A nanobody against a conserved protein of Sulfolobus acidocaldarius

The target is a conserved protein from Sulfolobus acidocaldarius, with the sequence: MSIDKDFLLIQDMILAKTSIEKALLHVNSRNEKTVYSWVQRELSGFFRKYSKNKDLANDIIKIQECISKEDYICLKQQLLSTKKKIEDQIDLLYKSMYRRAS

The starting nanobody, numbered sequentially along its chain, is: QVQLVESGGGSVQAGGSLRLSCVASGDTSSVYQYGWFRQAPGKEREGVAALIKSSGKTYYADSVKGRFTVSLDNAKNTVYLQMNSLKPEDTALYYCAAIRIRRLSDGRYLFTAYWGQGTQVTVSA

Modelled complex:
């Protein structure tokens, strides 16, 4: 695997994290009646891009279930959990890449 | 806090060139990496180019290699994307990003991205 692809993969995972952070802004700023449509729109691209990613597919299903059920606590908890998972994946990828390059 | 302002977008015909600029301000000394990203209509935002600030090393998506060049003017805190041999599929909103790395007390690395508002590039056939 080339180092070029590793850096682009890290950028891609940072984009994924950004999508979740923007969804969390909606959770924290919209009323519970409208928040689900805002989050769905914000995350539509994220859902399409990562729905077949083995590390994130289950998280996506859980987020979509929380939206469908209009379960605010579920949605917030799943978004925070997904953010943490992405952060951990970036850390692991960076450390793996650093060891191979050094 | 890093603020980014992109400029230089516009309309060109296929085969043409554009140079995008991204002026960074704020705590730029802590930036690890600058990146250019793009989002075409109906598609997801994707990474296009990266530049590691300390080494000057650059990285490109396969779709733009040989046509695009990212560079940094440290004195002006300005990141450039030179785009040559433009194709209609390069049509997108182009974003600059500054990425910081912090090592947390538990040894994990936390990446934080700061984004510009984007500048539109339209390439007609």
């Amino acid at each position: 695997m080339s180092i070029d692809k590793d850096f682009l993969l890290i950028q891609d995972m940072i984009l994924a994290k950004t999508s979740i952070e923007k969804a969390l802004l909606h959770v924290n700023s919209r009323n519970e009646k409208t928040v689900y449509s805002w989050v769905q729109r914000e995350l539509s691209g994220f859902f399409r891009k990562y729905s077949k990613n083995k590390d994130l597919a289950n998280d996506i299903i859980k987020i979509q279930e929380c939206i469908s059920k209009e379960d605010y606590i579920c949605l917030k908890q799943q978004l925070l959990s997904t953010k943490k998972k992405i952060e951990d994946q970036i850390d692991l990828l960076y450390k793996s890449m650093y060891r191979r390059a050094s | 806090q890093v603020q980014l302002v992109e400029s230089g977008g516009g309309s060109v015909q296929a085969g043409g060139s554009l140079r995008l600029s991204c002026v960074a301000s704020g705590d730029t000394s802590s930036v690890y990496q600058y990146g250019w990203f793009r989002q075409a209509p109906g598609k997801e935002r994707e990474g296009v180019a990266a530049l590691i600030k300390s080494s000057g090393k650059t990285y490109y998506a396969d779709s733009v290699k040989g046509r695009f060049t990212v560079s940094l003017d440290n004195a002006k805190n300005t990141v450039y994307l030179q785009m040559n041999s433009l194709k209609p599929e390069d049509t997108a909103l182009y974003y600059c990003a500054a990425i910081r790395i912090r090592r947390l007390s538990d040894g994990r690395y936390l990446f934080t991205a700061y984004w510009g508002q984007g500048t539109q590039v339209t390439v007609s056939a």

All structures and binding effects here are computed predictions, not experimental findings.

The first candidate carries Y59N and G107Q and is computed to bind far less favorably than the starting design, which serves as the template. In the template, Y59 of CDR2 lies against the target's I3, D4 and F7, and the backbone of G107 in CDR3 hydrogen-bonds to the target's K95. The candidate has no reliable pose, so either the missing ring or the added bulk could be responsible.

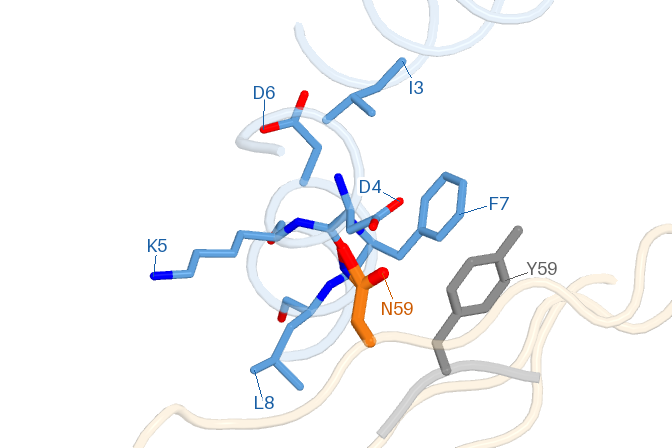
Y59N beside target residues I3 to L8, with the old side chain gray, the new one orange and the target's residues blue. Throughout, dashed lines are the polar contacts of just the one model drawn; the text follows the consensus of the predictions, so the two can differ.

For G107R with L110H, the predicted consequence for complex formation is a large loss. Arginine brings a positive charge near the target's K95, while histidine replaces a CDR3 leucine that rests against the target's E87. Charge repulsion is plausible, but no dependable complex emerges to support it.

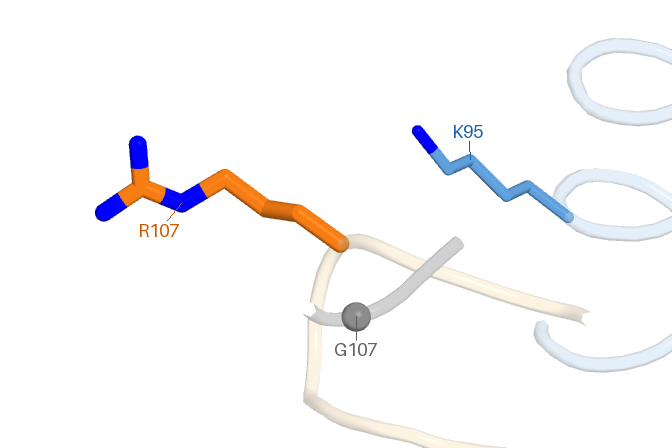
G107R beside the target's K95.

Modelling places G35N with R108Y far below the template. G35 in CDR1 only grazes the target's Q11, whereas R108 in CDR3 forms a salt bridge with the target's D88 and lies against D91. Tyrosine cannot supply that charge, and asparagine may crowd the space left by glycine. The pose is uncertain, and the two effects cannot be separated.

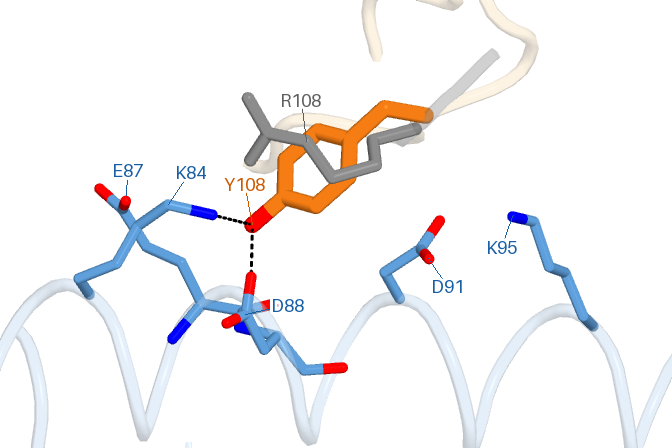
R108Y with the target's K84, E87, D88, D91 and K95.

With Y59F, the binder's predicted hold on the target is about unchanged, and the template is retained. Phenylalanine meets the target's I3, D4 and F7 just as tyrosine does, which suggests that the hydroxyl contributes little.

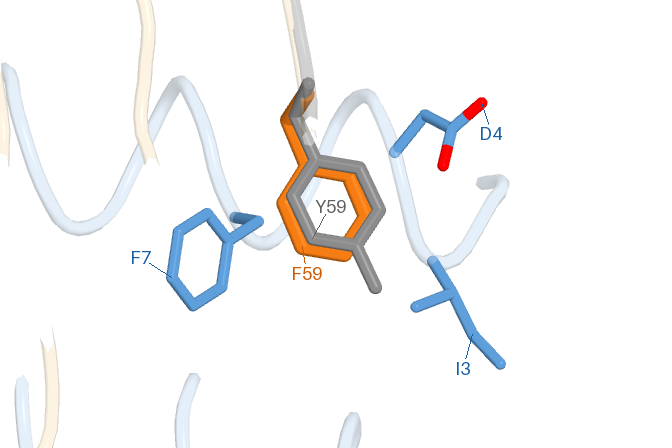
Y59F with the target's I3, D4 and F7.

The candidate carrying R108S and F111W is computed to bind much less well than the template. Serine gives up the salt bridge to the target's D88. F111 in CDR3 occupies a hydrophobic patch made of the target's I10, I14, I90 and Y94, where tryptophan may be too large. With no settled pose, both explanations remain conjecture.

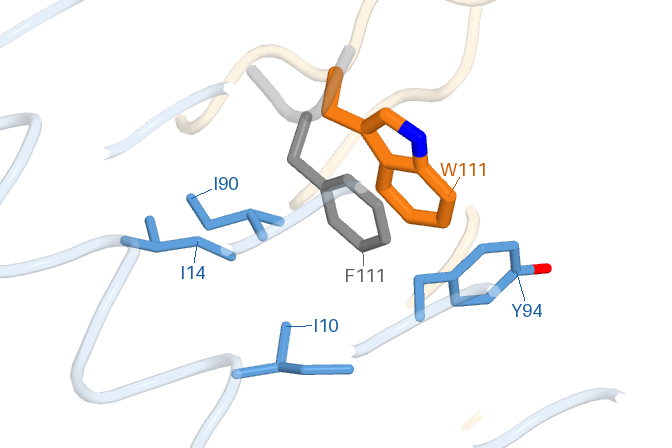
F111W, laid onto the template's pose, among the target's I10, I14, I90 and Y94.

The predicted effect of I101L on complex formation is a loss. Both isomers touch the target's Y94 from CDR3, but other contacts shift. The binder's F111 gains packing against the target's K17, while its Q33 and G107 lose their hydrogen bonds to the target's Q11 and K95, and its L110 leaves E87. The branching of isoleucine apparently helps position the loop.

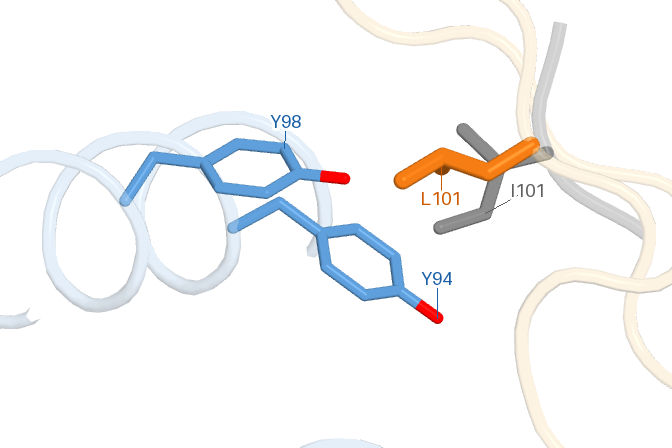
I101L near the target's Y94 and Y98.

Q33D with F111Q ranks far beneath the template in predicted binding. The first edit puts a shorter, charged side chain where Q33 of CDR1 hydrogen-bonds to the target's Q11. The second puts a polar amide into the hydrophobic patch around the target's I90. Either could be costly to bury, though the model cannot place this binder with confidence.

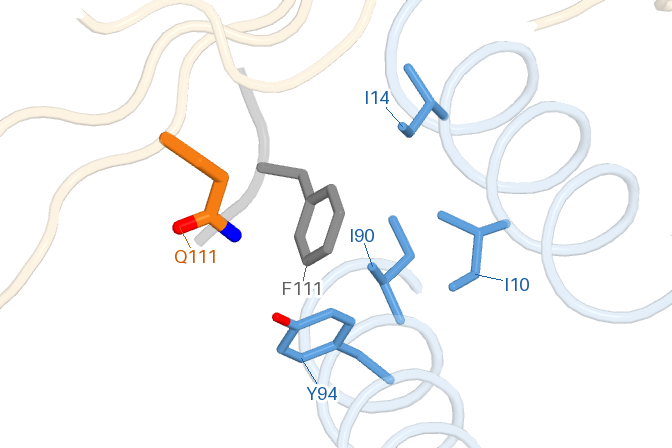
F111Q, superimposed on the template's pose, with the target's I10, I14, I90 and Y94.

With Y109V, the modelled hold loosens greatly. Y109 in CDR3 lies along the target's Y94 and K95, and its backbone hydrogen-bonds to the target's D91. This edit alone leaves the pose unresolved, probably because a short, branched side chain cannot cover the same surface or support the same loop shape.

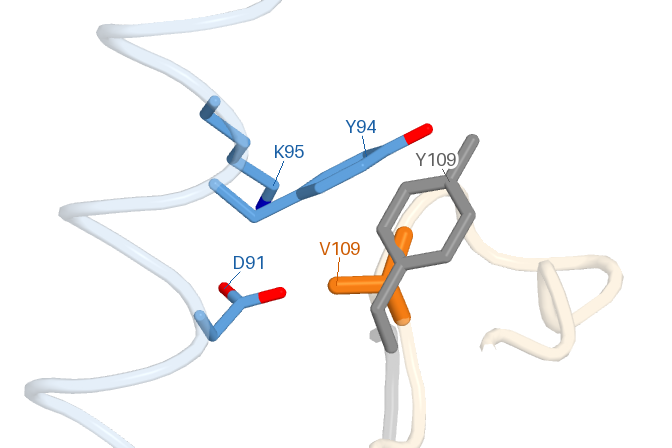
Y109V with the target's D91, Y94 and K95.

Computationally, the binder carrying K53P compares very unfavorably with the template. K53 in CDR2 has no lasting contact with the target, so lost contacts do not explain why the complex becomes ill-defined. Proline restricts the backbone and may distort the loop beside the binder's I52, which touches the target's F7.

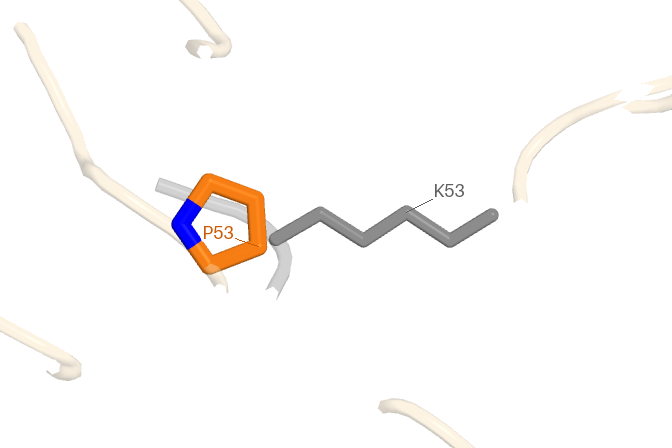
K53P, with no target residue close enough to be drawn.

For L110G, the expected result is a large loss in complex formation, with no trustworthy pose. Glycine removes the side chain that rests against the target's E87. It also frees the backbone between the binder's Y109 and F111, so the cost may include disorder in these neighbors.

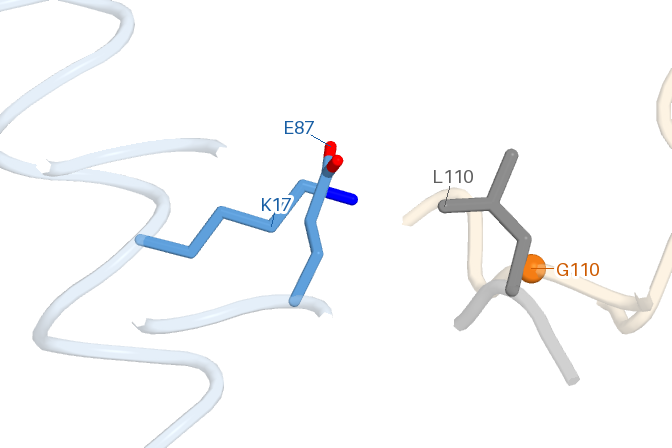
L110G, laid onto the template's pose, near the target's K17 and E87.

Modelling places Y32F with Y59T above the template. In CDR1, F32 keeps tyrosine's contacts with the target's F7 and Y94. T59 gives up the target's I3 and F7, but touches D4 and L8 and hydrogen-bonds to the D4 backbone. The binder's Q33 and G47 gain hydrogen bonds to the target's F7 backbone and D12 respectively, and its I99 reaches Q11. A smaller residue at 59 may let the surfaces settle closer, although neither edit is isolated. This candidate becomes the template.

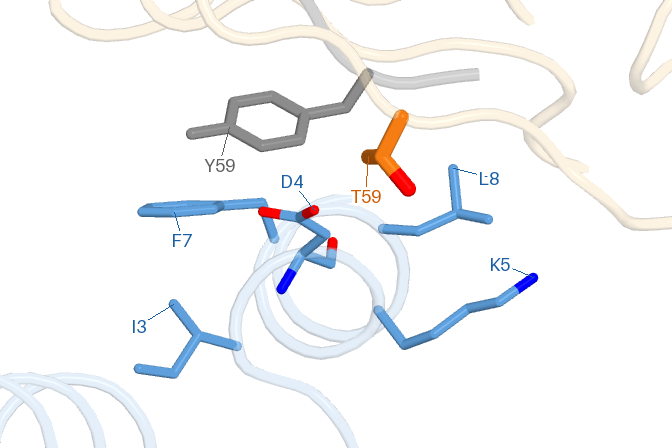
Y59T with the target's I3, D4, K5, F7 and L8.

With F32K and Y34K, the predicted hold loosens. K32 makes no steady contact where phenylalanine meets the target's F7 and Y94, and K34, like the tyrosine before it, only brushes the target's Q11. The binder's Q33 also loses its bond to the F7 backbone, and framework F37 leaves the target's L15. The lost aromatic packing is a likely cause, though K34 may contribute.

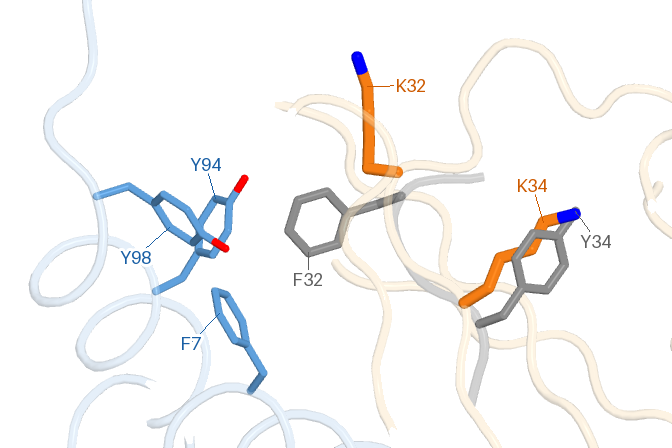
F32K and Y34K, with the target's F7, Y94 and Y98.

The binder carrying Q33F is computed to bind more favorably than the template. Glutamine's hydrogen bonds to the target's F7 backbone and Q11 give way to ring packing against F7, Q11 and I14. The binder's A50 and T59 now touch the target's F7, and T59 hydrogen-bonds to Q11. Its F32 leaves F7, and its G47 and A49 lose backbone bonds to the target. Covering this largely nonpolar surface seems worth more than the bonds surrendered, and the edit joins the template.

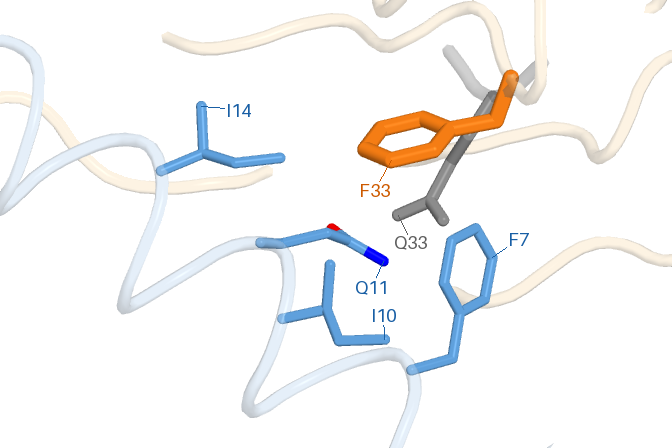
Q33F among the target's F7, I10, Q11 and I14.

The predicted consequence of F111L for complex formation is a gain. Leucine keeps the backbone hydrogen bond to the target's K17 and the packing against I90, but no longer reaches Y94. The contacts alone do not explain the improvement; a smaller hydrophobic residue may fit more easily now that the binder's F33 occupies the adjoining surface. The edit is carried forward.

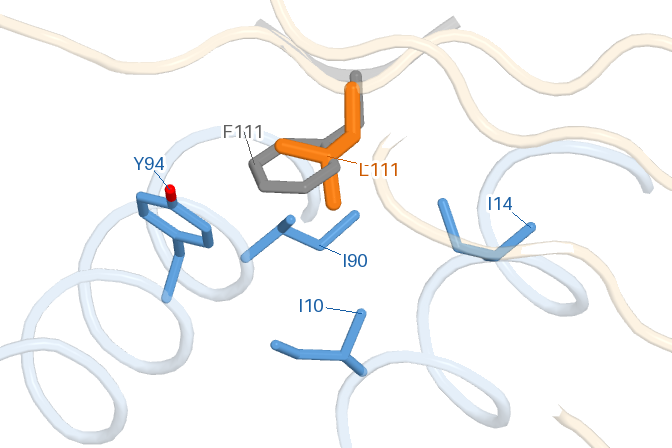
F111L among the target's I10, I14, I90 and Y94.

F33W with G107L falls far below the template in predicted binding. Tryptophan enlarges the ring that sits against the target's F7 and Q11, and leucine adds bulk where the glycine backbone binds the target's K95. No convincing pose results. Every replacement of G107 so far accompanies a large loss, but always alongside another edit.

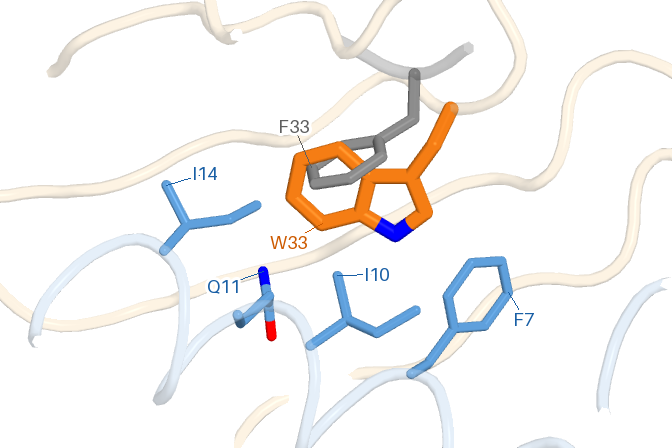
F33W with the target's F7, I10, Q11 and I14.

With F32Y and F33I, the modelled hold weakens sharply. In the present template, F32 touches the target's Y94, M97 and Y98, of which tyrosine retains only Y94. I33 makes no sustained contact in place of the ring against the target's F7 and Q11. The binder's T59 shifts its hydrogen bond from Q11 back to the target's D4 backbone, and its F37 picks up Q11. Hydrophobicity alone appears insufficient at 33, though the hydroxyl at 32 may share the blame.

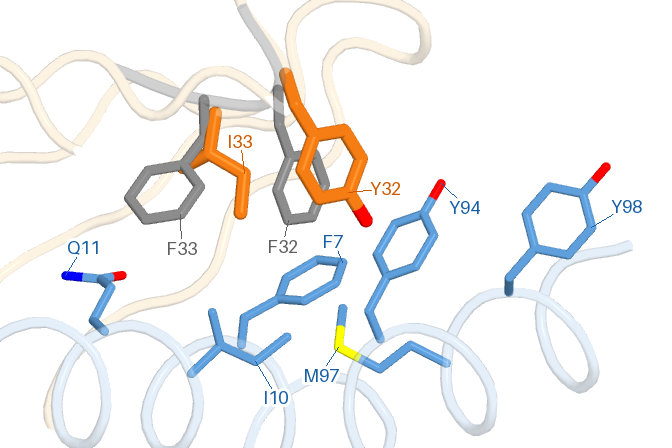
F32Y and F33I with the target's F7, I10, Q11, Y94, M97 and Y98.

Computationally, the candidate with F33H and Y109A binds far less favorably than the template, and its pose is indeterminate. Histidine offers the target's F7 a smaller, more polar ring, while alanine removes the side chain that covers the target's Y94 and K95. The earlier result with Y109V suggests that the second edit could suffice.

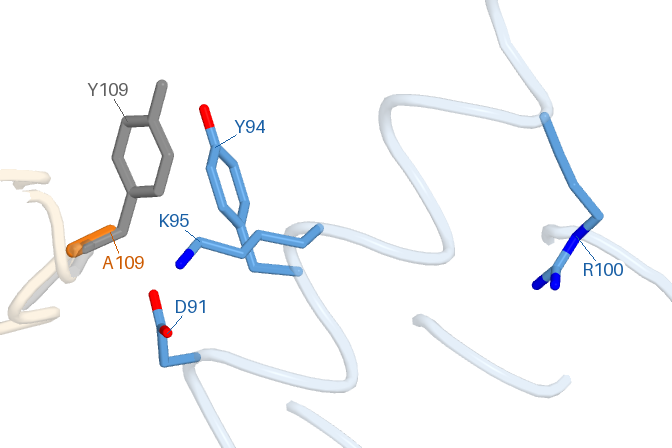
Y109A with the target's D91, Y94, K95 and R100.

For F32W with Y109E, the predicted outcome is a large loss in complex formation. W32 keeps the target's Y94, M97 and Y98, adds F7 and I10, and hydrogen-bonds to Y98. The binder's F37 also gains the target's Q11. E109 retains the backbone bond to the target's D91 and contact with Y94, but leaves K95. Losing the ring at 109 and placing an acid near D91 may outweigh the added packing, although tryptophan could also strain the fit.

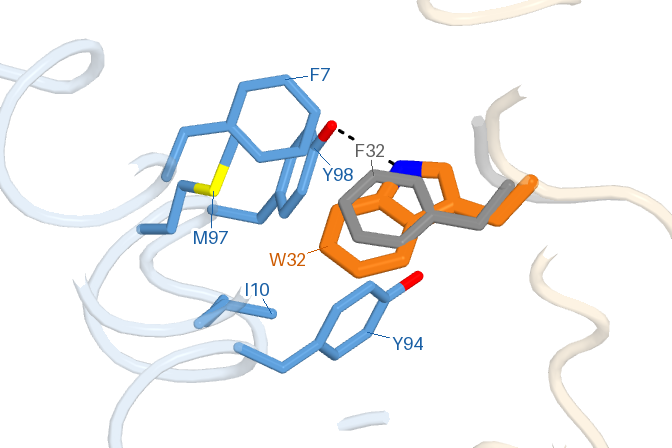
F32W with the target's F7, I10, Y94, M97 and Y98.

The best design overall carries Y32F, Q33F, Y59T and F111L. It has a confidently modelled interface and is predicted to bind far better than the starting nanobody. Its sequence is: QVQLVESGGGSVQAGGSLRLSCVASGDTSSVFFYGWFRQAPGKEREGVAALIKSSGKTTYADSVKGRFTVSLDNAKNTVYLQMNSLKPEDTALYYCAAIRIRRLSDGRYLLTAYWGQGTQVTVSA

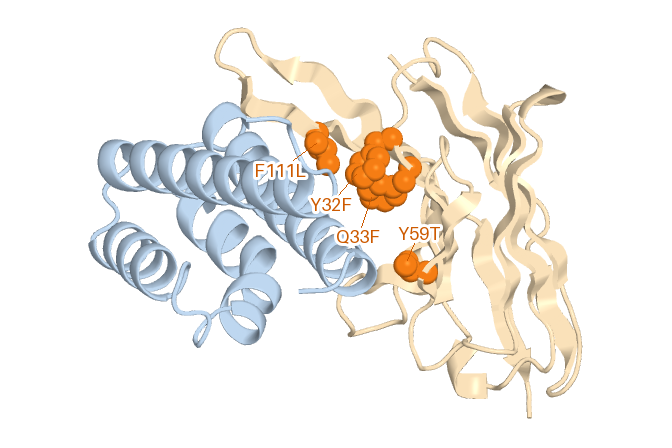
The whole final complex, with the target pale blue, the binder pale orange and the side chains that differ from the start as orange spheres.

The predictions favor a binder that covers the target's nonpolar helical surface with closely fitted side chains. Binder position 33 suits phenylalanine against the target's F7 and Q11, and position 111 suits leucine against I90; both gains arise from single edits. Phenylalanine at 32, against the target's Y94, M97 and Y98, and threonine at 59, hydrogen-bonded to Q11, are favored as a pair.

In CDR3, the predictions favor keeping I101 and Y109 against the target's Y94, and L110 against E87. With less certainty, they favor G107 for its backbone bond to the target's K95 and R108 for its salt bridge to D88. Around this core, the binder's E44 and K57 pair with the target's R48 and D4, and its F37, R45 and W115 meet L15, though no edit tests these contacts.

The clearest changes to avoid are leucine at 101, valine at 109, glycine at 110 and proline at 53. Charged or polar replacements for the hydrophobic residues at 32, 33 and 111, and tryptophan at those positions, also fare poorly in the predictions, but only in combination with other edits.